# Shaping a minibinder against a DUF5655 domain-containing protein

The binder covers a patch of β-sheet on its target, a DUF5655 domain-containing protein, together with a polar loop and a neighbouring helical segment. This surface mixes aromatic side chains with charged and hydrogen-bonding groups. The binder is a helical protein of 73 residues that meets it mainly through helices 1 and 2.

Target sequence: MGTVPGEQFFVEAEAREIYRALARRVFAFGGGIEAHVSKSQVAFRAGRAFAFAWRPGMYVNSDVPVVASFALGRELSSQRIKEVAHTSTKQWMHHVELRAVADVDDELIRWIEEAYRRITER

Starting binder: MLTKDEVFELGLKVFKEEMKNNGLKTIPDSIIHAFIDLMDPVLEAYNGKIPESALEEFFKIEIKEIFDKYLNQ

Computed backbone of the complex, before any changes:
């Protein structure tokens, strides 16, 4: 049984498999990435948090297994983005609802990698 | 004195009250995630010595601000 850091946050099998797919790709961006688990979410950190995974059903009536959230210095315009919040002067938090492992695709990973590089630029 | 679990449940209670106060049929992911961002540092810093009433008042203020910000009041 292989474990992925932070997977314990996701108790249902469907959500856990989606999280595993996401986290494996995220950890591949580079060394020093940690999954910080709180009562409310998993935060992917490289010193600072750049992406998050969480479960809407903890807070509202929702059947969405996983939401991936990530902060960019720009606003994306894609039908996949469920919602974008302008959270500070130069920060847009994007939320993407994930319902299957296949939703963890190269496009999503490129967006999250942009978030990672935004906080780790030389 | 509250435990960290009880602090989380208090925050969630206030969050749900504010949802009802705003009459929302659905809650934007951005509002939910803003609530998560409020709760994480509170839970991490909680030392067991904050009175429940003070904590509830703090949550009412901060959570109302989240809803006001994201609903463009």
């Amino acid at each position: 049984m292989g474990t992925v850091p932070g997977e314990q946050f996701f108790v249902e099998a469907e959500a856990r498999e989606i999280y595993r797919a996401l986290a494996r790709r995220v950890f591949a961006f580079g060394g020093g990435i940690e999954a910080h688990v709180s009562k409310s979410q998993v935060a992917f950190r490289a010193g600072r948090a750049f992406a998050f995974a969480w479960r809407p059903g903890m807070y509202v009536n929702s059947d969405v297994p996983v939401v991936a959230s990530f902060a960019l210095g720009r606003e994306l315009s894609s039908q996949r983005i469920k919602e974008v919040a302008h959270t500070s002067t130069k920060q847009w938090m994007h939320h993407v609802e994930l319902r299957a492992v296949a939703d963890v695709d190269d496009e999503l990973i490129r967006w999250i990698e942009e978030a990672y590089r935004r906080i780790t630029e030389r | 004195m509250l435990t960290k679990d009880e602090v989380f449940e208090l925050g969630l209670k206030v969050f749900k009250e504010e949802m009802k106060n705003n009459g929302l049929k659905t809650i934007p992911d951005s509002i939910i995630h803003a609530f998560i961002d409020l709760m994480d540092p509170v839970l991490e810093a909680y030392n067991g010595k904050i009175p429940e009433s003070a904590l509830e008042e703090f949550f009412k203020i901060e959570i109302k601000e989240i809803f006001d910000k994201y609903l463009n009041q």

All structures and binding changes here are computed predictions, not measurements. Each trial mutates the parent sequence, meaning the best binder so far.

## 1. Ile36Val/Tyr70Glu

All told, the Ile36Val/Tyr70Glu variant is predicted to bind far more weakly. Binder Ile36, in helix 2, rests against target Ser40, Gln41, Trp54 and Tyr59, and the shorter valine loses Trp54. In helix 3, glutamate gives up the tyrosine's faint contact with target Ala85 and Thr87. Poorer hydrophobic packing is a plausible cause, but the mutations are not separated. Neither is kept.

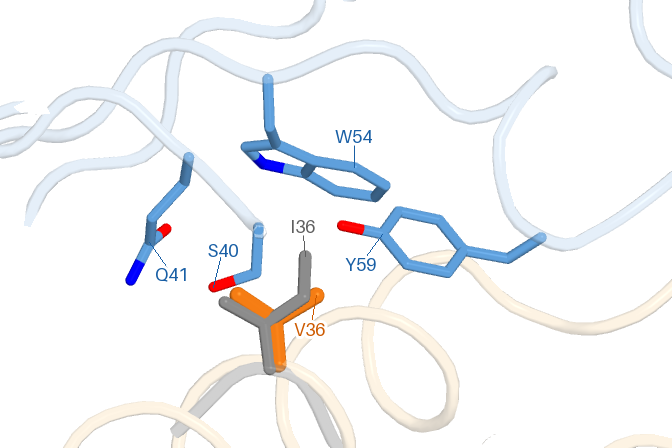
Ile36Val, with the old side chain gray, the new one orange, and target Ser40, Gln41, Trp54 and Tyr59 blue. Dashes in these pictures mark polar contacts in a single prediction; the text counts only contacts that most of the models share.

## 2. Lys16Arg

If Lys16Arg is engineered into this binder, the target is expected to find it a tighter partner. The lysine in helix 1 only grazes target Tyr59, whereas arginine hydrogen-bonds to the backbone of Met58 and Tyr59. Its longer reach and multiple donors may suit this exposed backbone. Arg16 joins the parent sequence.

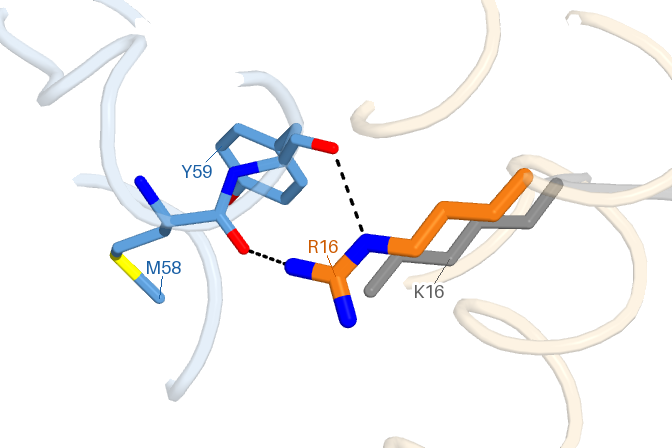
Lys16Arg beside target Met58 and Tyr59.

## 3. Phe8Tyr

Relative to the parent sequence, Phe8Tyr is predicted to bind worse. The phenylalanine in helix 1 lies against target Lys39, Met58 and Tyr59, while tyrosine retains only Lys39. The added hydroxyl may be hard to accommodate, shifting the ring away from its hydrophobic partners. Phe8 stays.

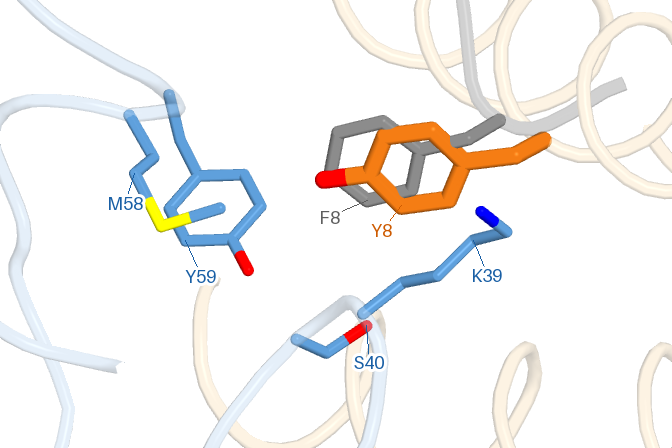
Phe8Tyr with target Lys39, Ser40, Met58 and Tyr59.

## 4. Asp29Met

Per the model, Asp29Met probably leaves recognition of the target intact. The aspartate in helix 2 touches target Trp54 and His95 and sits near the like-charged Glu97. Methionine removes that charge, keeps a backbone hydrogen bond with target Glu83 and extends the packing to Val67 and Lys82, among others. These contacts do not explain the lack of gain, and the mutation is set aside.

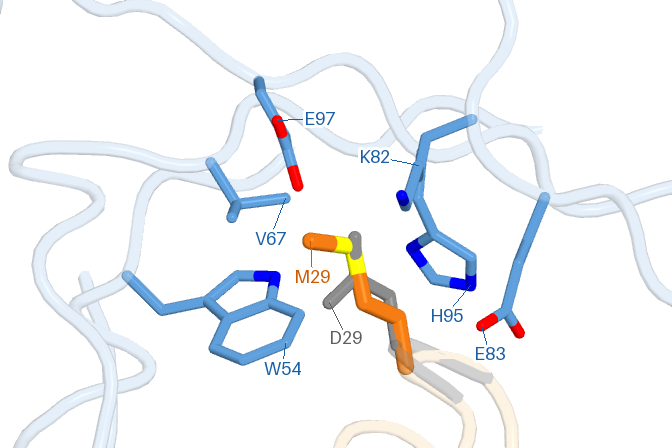
Asp29Met among target Trp54, Val67, Lys82, Glu83, His95 and Glu97.

## 5. Asp5Gln/Ile36Phe

In mutant Asp5Gln/Ile36Phe, predicted binding is greatly diminished. In helix 1, glutamine trades a salt bridge with target Lys39 for a hydrogen bond and packing. Binder Phe36 meets the same residues as isoleucine, but binder Phe8 loses target Tyr59. Crowding by the larger ring, the lost charge pair, or both could be responsible. Both mutations are dropped.

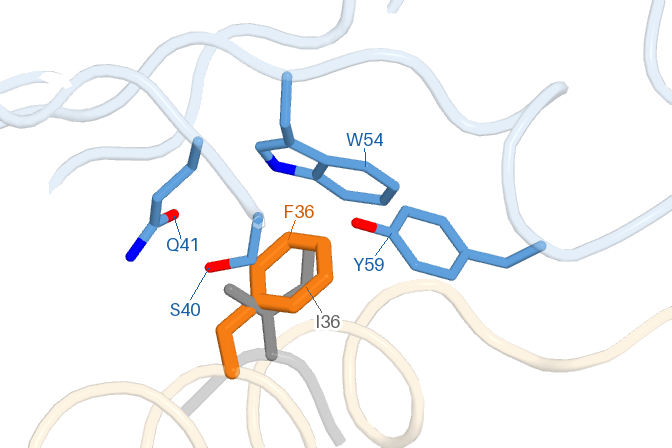
Ile36Phe with target Ser40, Gln41, Trp54 and Tyr59.

## 6. Asp40Thr

With Asp40Thr, the binder is expected to bind much less tightly. The aspartate in helix 2 hydrogen-bonds to Ser38, Ser40 and Gln41 in the target's polar loop, which threonine only brushes. A carboxylate can accept hydrogen bonds from several donors at once, and threonine's hydroxyl apparently cannot take its place. Asp40 stays.

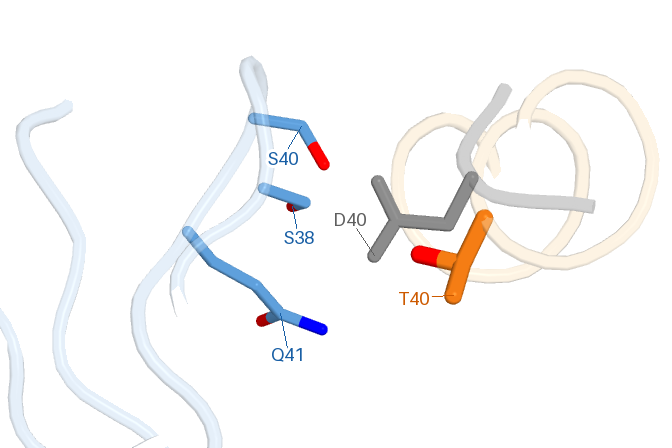
Asp40Thr beside target Ser38, Ser40 and Gln41.

## 7. Ser30Thr

All told, the Ser30Thr variant is predicted to bind more strongly. At this helix 2 position, both residues make backbone and side-chain hydrogen bonds with target Glu83. Threonine carries an extra methyl group and packs against target Ala85 instead of Glu83, which may give a better fit in this parent sequence. Thr30 is carried forward.

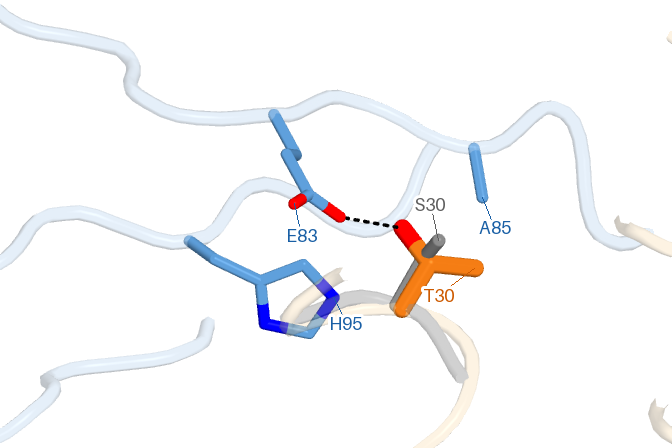
Ser30Thr with target Glu83, Ala85 and His95.

## 8. Arg16Met

If Arg16Met is engineered into this binder, the target is expected to find it a looser partner. Methionine leans on target Tyr59, but its side chain cannot donate arginine's hydrogen bonds to the backbone there. Binder Asp40 also loses its bond to target Ser40. Nonpolar contact seems a poor substitute at this position, and Arg16 stays.

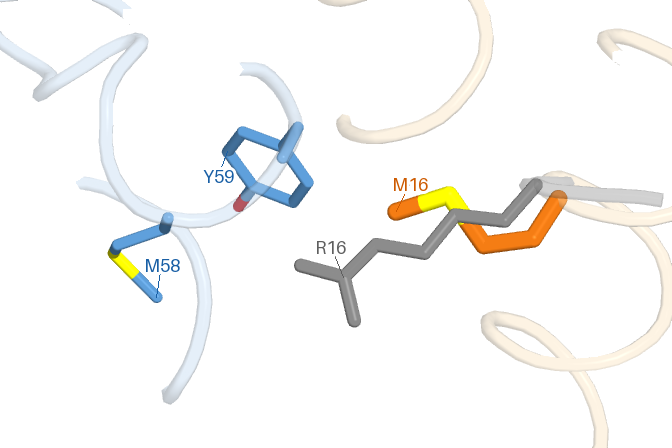
Arg16Met beside target Met58 and Tyr59.

## 9. Asp29Leu

Relative to the parent sequence, Asp29Leu is predicted to bind better. Leucine removes a negative charge near target Glu83 and Glu97, keeps the backbone hydrogen bond, and nestles against Trp54, Val67, Lys82, Glu83 and His95. Methionine makes similar contacts without a gain, so leucine's branched, less flexible shape may matter, although the parent sequence now also differs at position 30. Leu29 is kept.

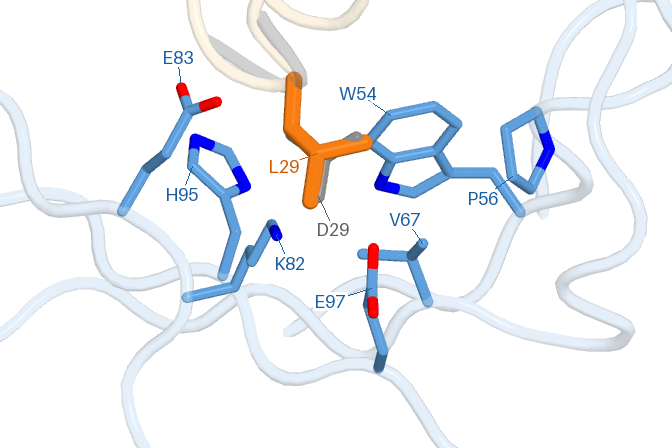
Asp29Leu among target Trp54, Val67, Lys82, Glu83, His95 and Glu97.

## 10. Leu29Lys/Tyr70His

Per the model, Leu29Lys/Tyr70His severely impairs recognition of the target. Lysine gains a salt bridge with target Glu97 but brings a charge against the nonpolar Trp54 and Val67. Histidine loses the tyrosine's packing against target Ala85. Stripping water from the lysine may cost more than its salt bridge repays, though either mutation could contribute. Neither is kept.

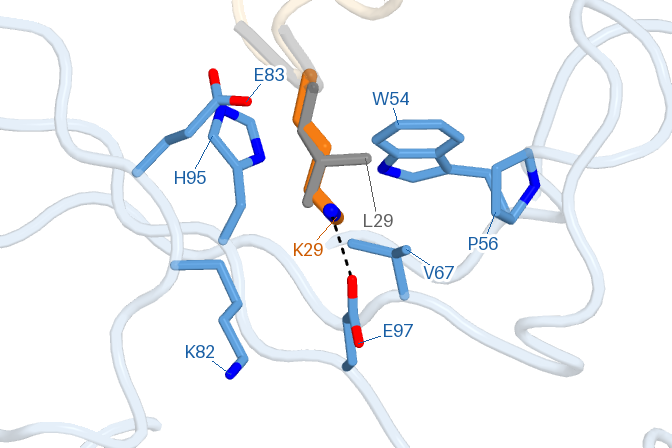
Leu29Lys among target Trp54, Val67, Lys82, Glu83, His95 and Glu97.

## 11. Ile27Ala/Asp37Gln

In mutant Ile27Ala/Asp37Gln, predicted binding is enhanced. In the loop before helix 2, alanine gives up most of isoleucine's contact with target Val60. Within helix 2, aspartate scarcely reaches target Gln41, whereas glutamine hydrogen-bonds to it and lies against Phe52. Binder Arg16 also regains a bond to the backbone of target Tyr59, lost in trial 9. Neither mutation can be credited alone, and both are carried forward.

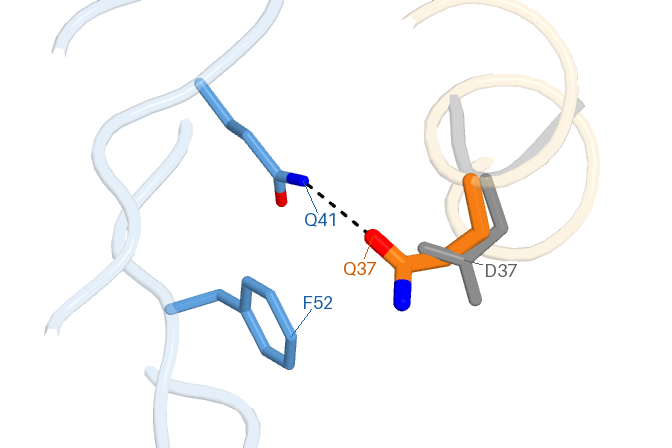
Asp37Gln with target Gln41 and Phe52.

## 12. Thr30Ser

With Thr30Ser, the binder is expected to bind about as tightly. Serine keeps the hydrogen bonds with target Glu83 and lets go of Ala85. Threonine's advantage in trial 7 therefore seems to depend on the surrounding sequence, in a way the contacts do not explain. Thr30 stays.

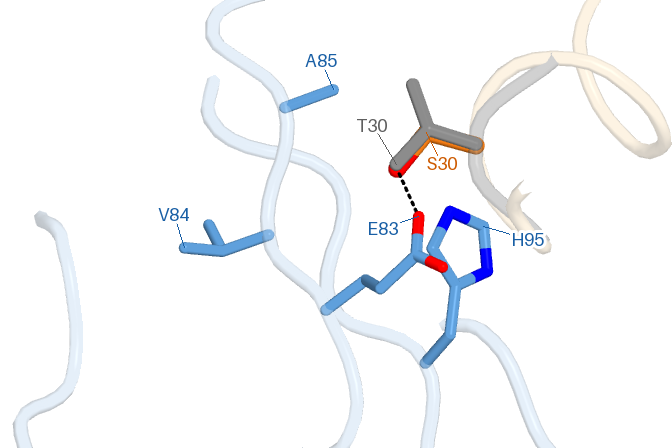
Thr30Ser with target Glu83, Val84, Ala85 and His95.

## 13. Gln37Ser

All told, the Gln37Ser variant is predicted to bind much as before. Serine loses the contacts with target Gln41 and Phe52 and forms no lasting replacement. The gain in trial 11 may thus owe more to removing the aspartate, or to Ala27, than to glutamine's contacts. Gln37 stays.

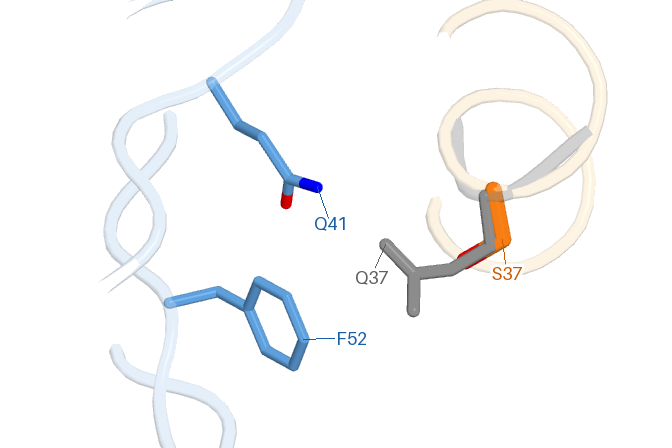
Gln37Ser beside target Gln41 and Phe52.

## 14. Phe35Tyr

If Phe35Tyr is engineered into this binder, the target is expected to find it an essentially unchanged partner. Either ring reaches from helix 2 to rest on target Tyr59. Unlike binder position 8, this site appears to have room for a hydroxyl. The parent sequence keeps Phe35.

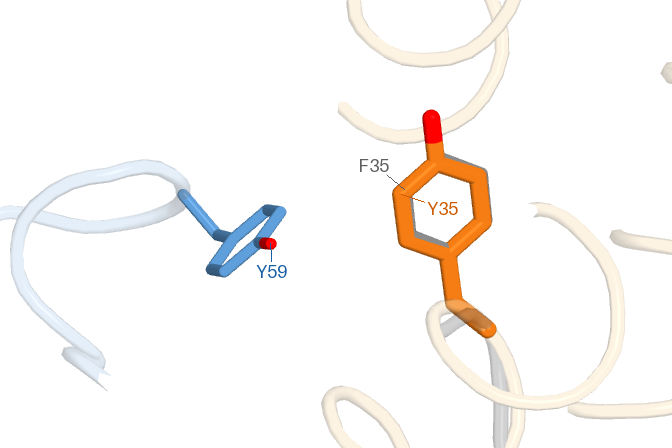
Phe35Tyr beside target Tyr59.

## 15. Leu12Phe

Relative to the parent sequence, Leu12Phe is predicted to bind about the same. Both side chains contact target Tyr59 from helix 1. With phenylalanine, however, binder Arg16 loses its bonds to the target backbone, and binder Asp40 its bond to target Ser40. The larger ring may compensate, but the contacts leave this unresolved. Leu12 stays.

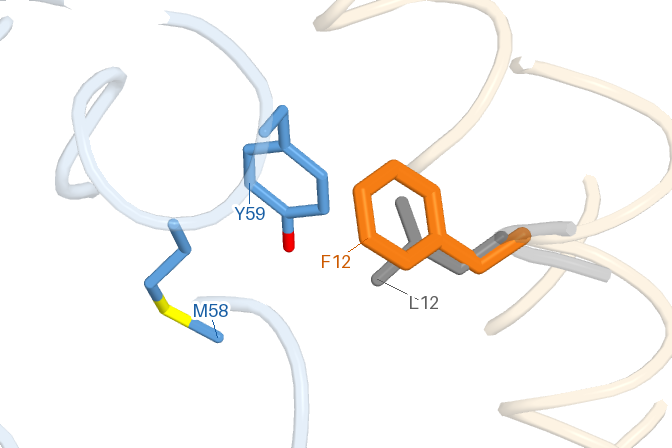
Leu12Phe with target Met58 and Tyr59.

## 16. Gln37Gly

Per the model, Gln37Gly probably leaves recognition of the target intact. Glycine has no side chain to reach target Gln41 or Phe52. Like serine, it suggests that these contacts from position 37 are dispensable. The parent sequence is unchanged.

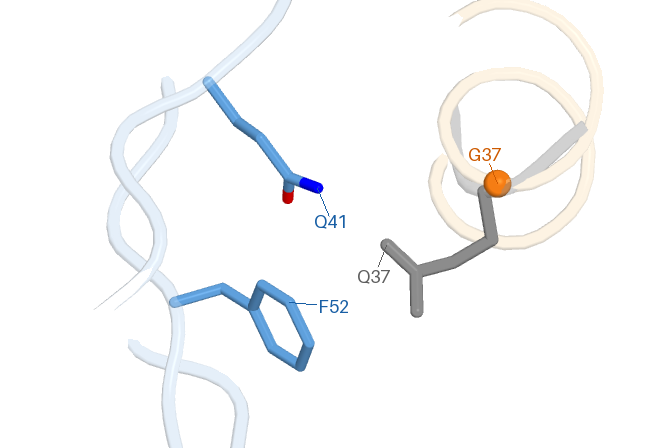
Gln37Gly beside target Gln41 and Phe52.

## 17. Asp5Tyr/Ala27Trp

In mutant Asp5Tyr/Ala27Trp, predicted binding is diminished. Tyrosine replaces the salt bridge to target Lys39 with a glancing contact, while tryptophan restores packing against target Val60. The lost charge pair, excess bulk in the binder's loop, or both may account for the decline. Neither mutation is kept.

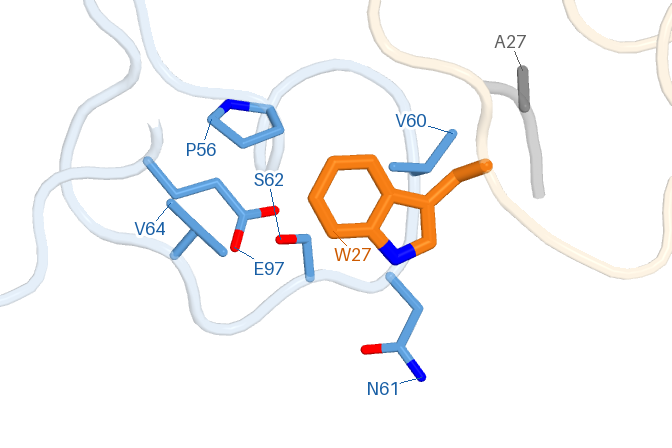
Ala27Trp with target Pro56, Val60, Asn61, Ser62, Val64 and Glu97.

## What this target wants from a binder

The best design carries Lys16Arg/Ile27Ala/Asp29Leu/Ser30Thr/Asp37Gln. Its interface is modelled with confidence, and it is predicted to bind far better than the start.

Final binder: MLTKDEVFELGLKVFREEMKNNGLKTAPLTIIHAFIQLMDPVLEAYNGKIPESALEEFFKIEIKEIFDKYLNQ

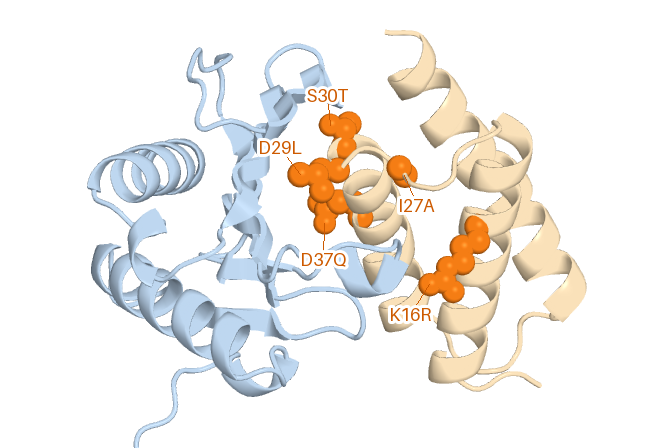
The final complex, with the target pale blue, the binder pale orange, and side chains that differ from the start as orange spheres.

The predictions favor a hydrophobic face on helix 2 flanked by polar anchors. Binder Leu29 and Ile36 pack around target Trp54, as do the untested Ile32 and His33. Binder Asp40 offers a carboxylate to the target's polar loop, and threonine at position 30, or serine in the final background, bonds to target Glu83. On helix 1, they favor phenylalanine at position 8 and arginine at 16, both beside target Tyr59. Positions 12 and 35 tolerate the aromatic swaps tried, and position 37 accepts glutamine, serine or glycine.

They disfavor tyrosine at binder position 8, methionine at 16, aspartate at 29 and threonine at 40. Paired mutations suggest, less firmly, keeping Asp5, Ile36 and Tyr70, leaving position 27 small, and avoiding lysine at 29.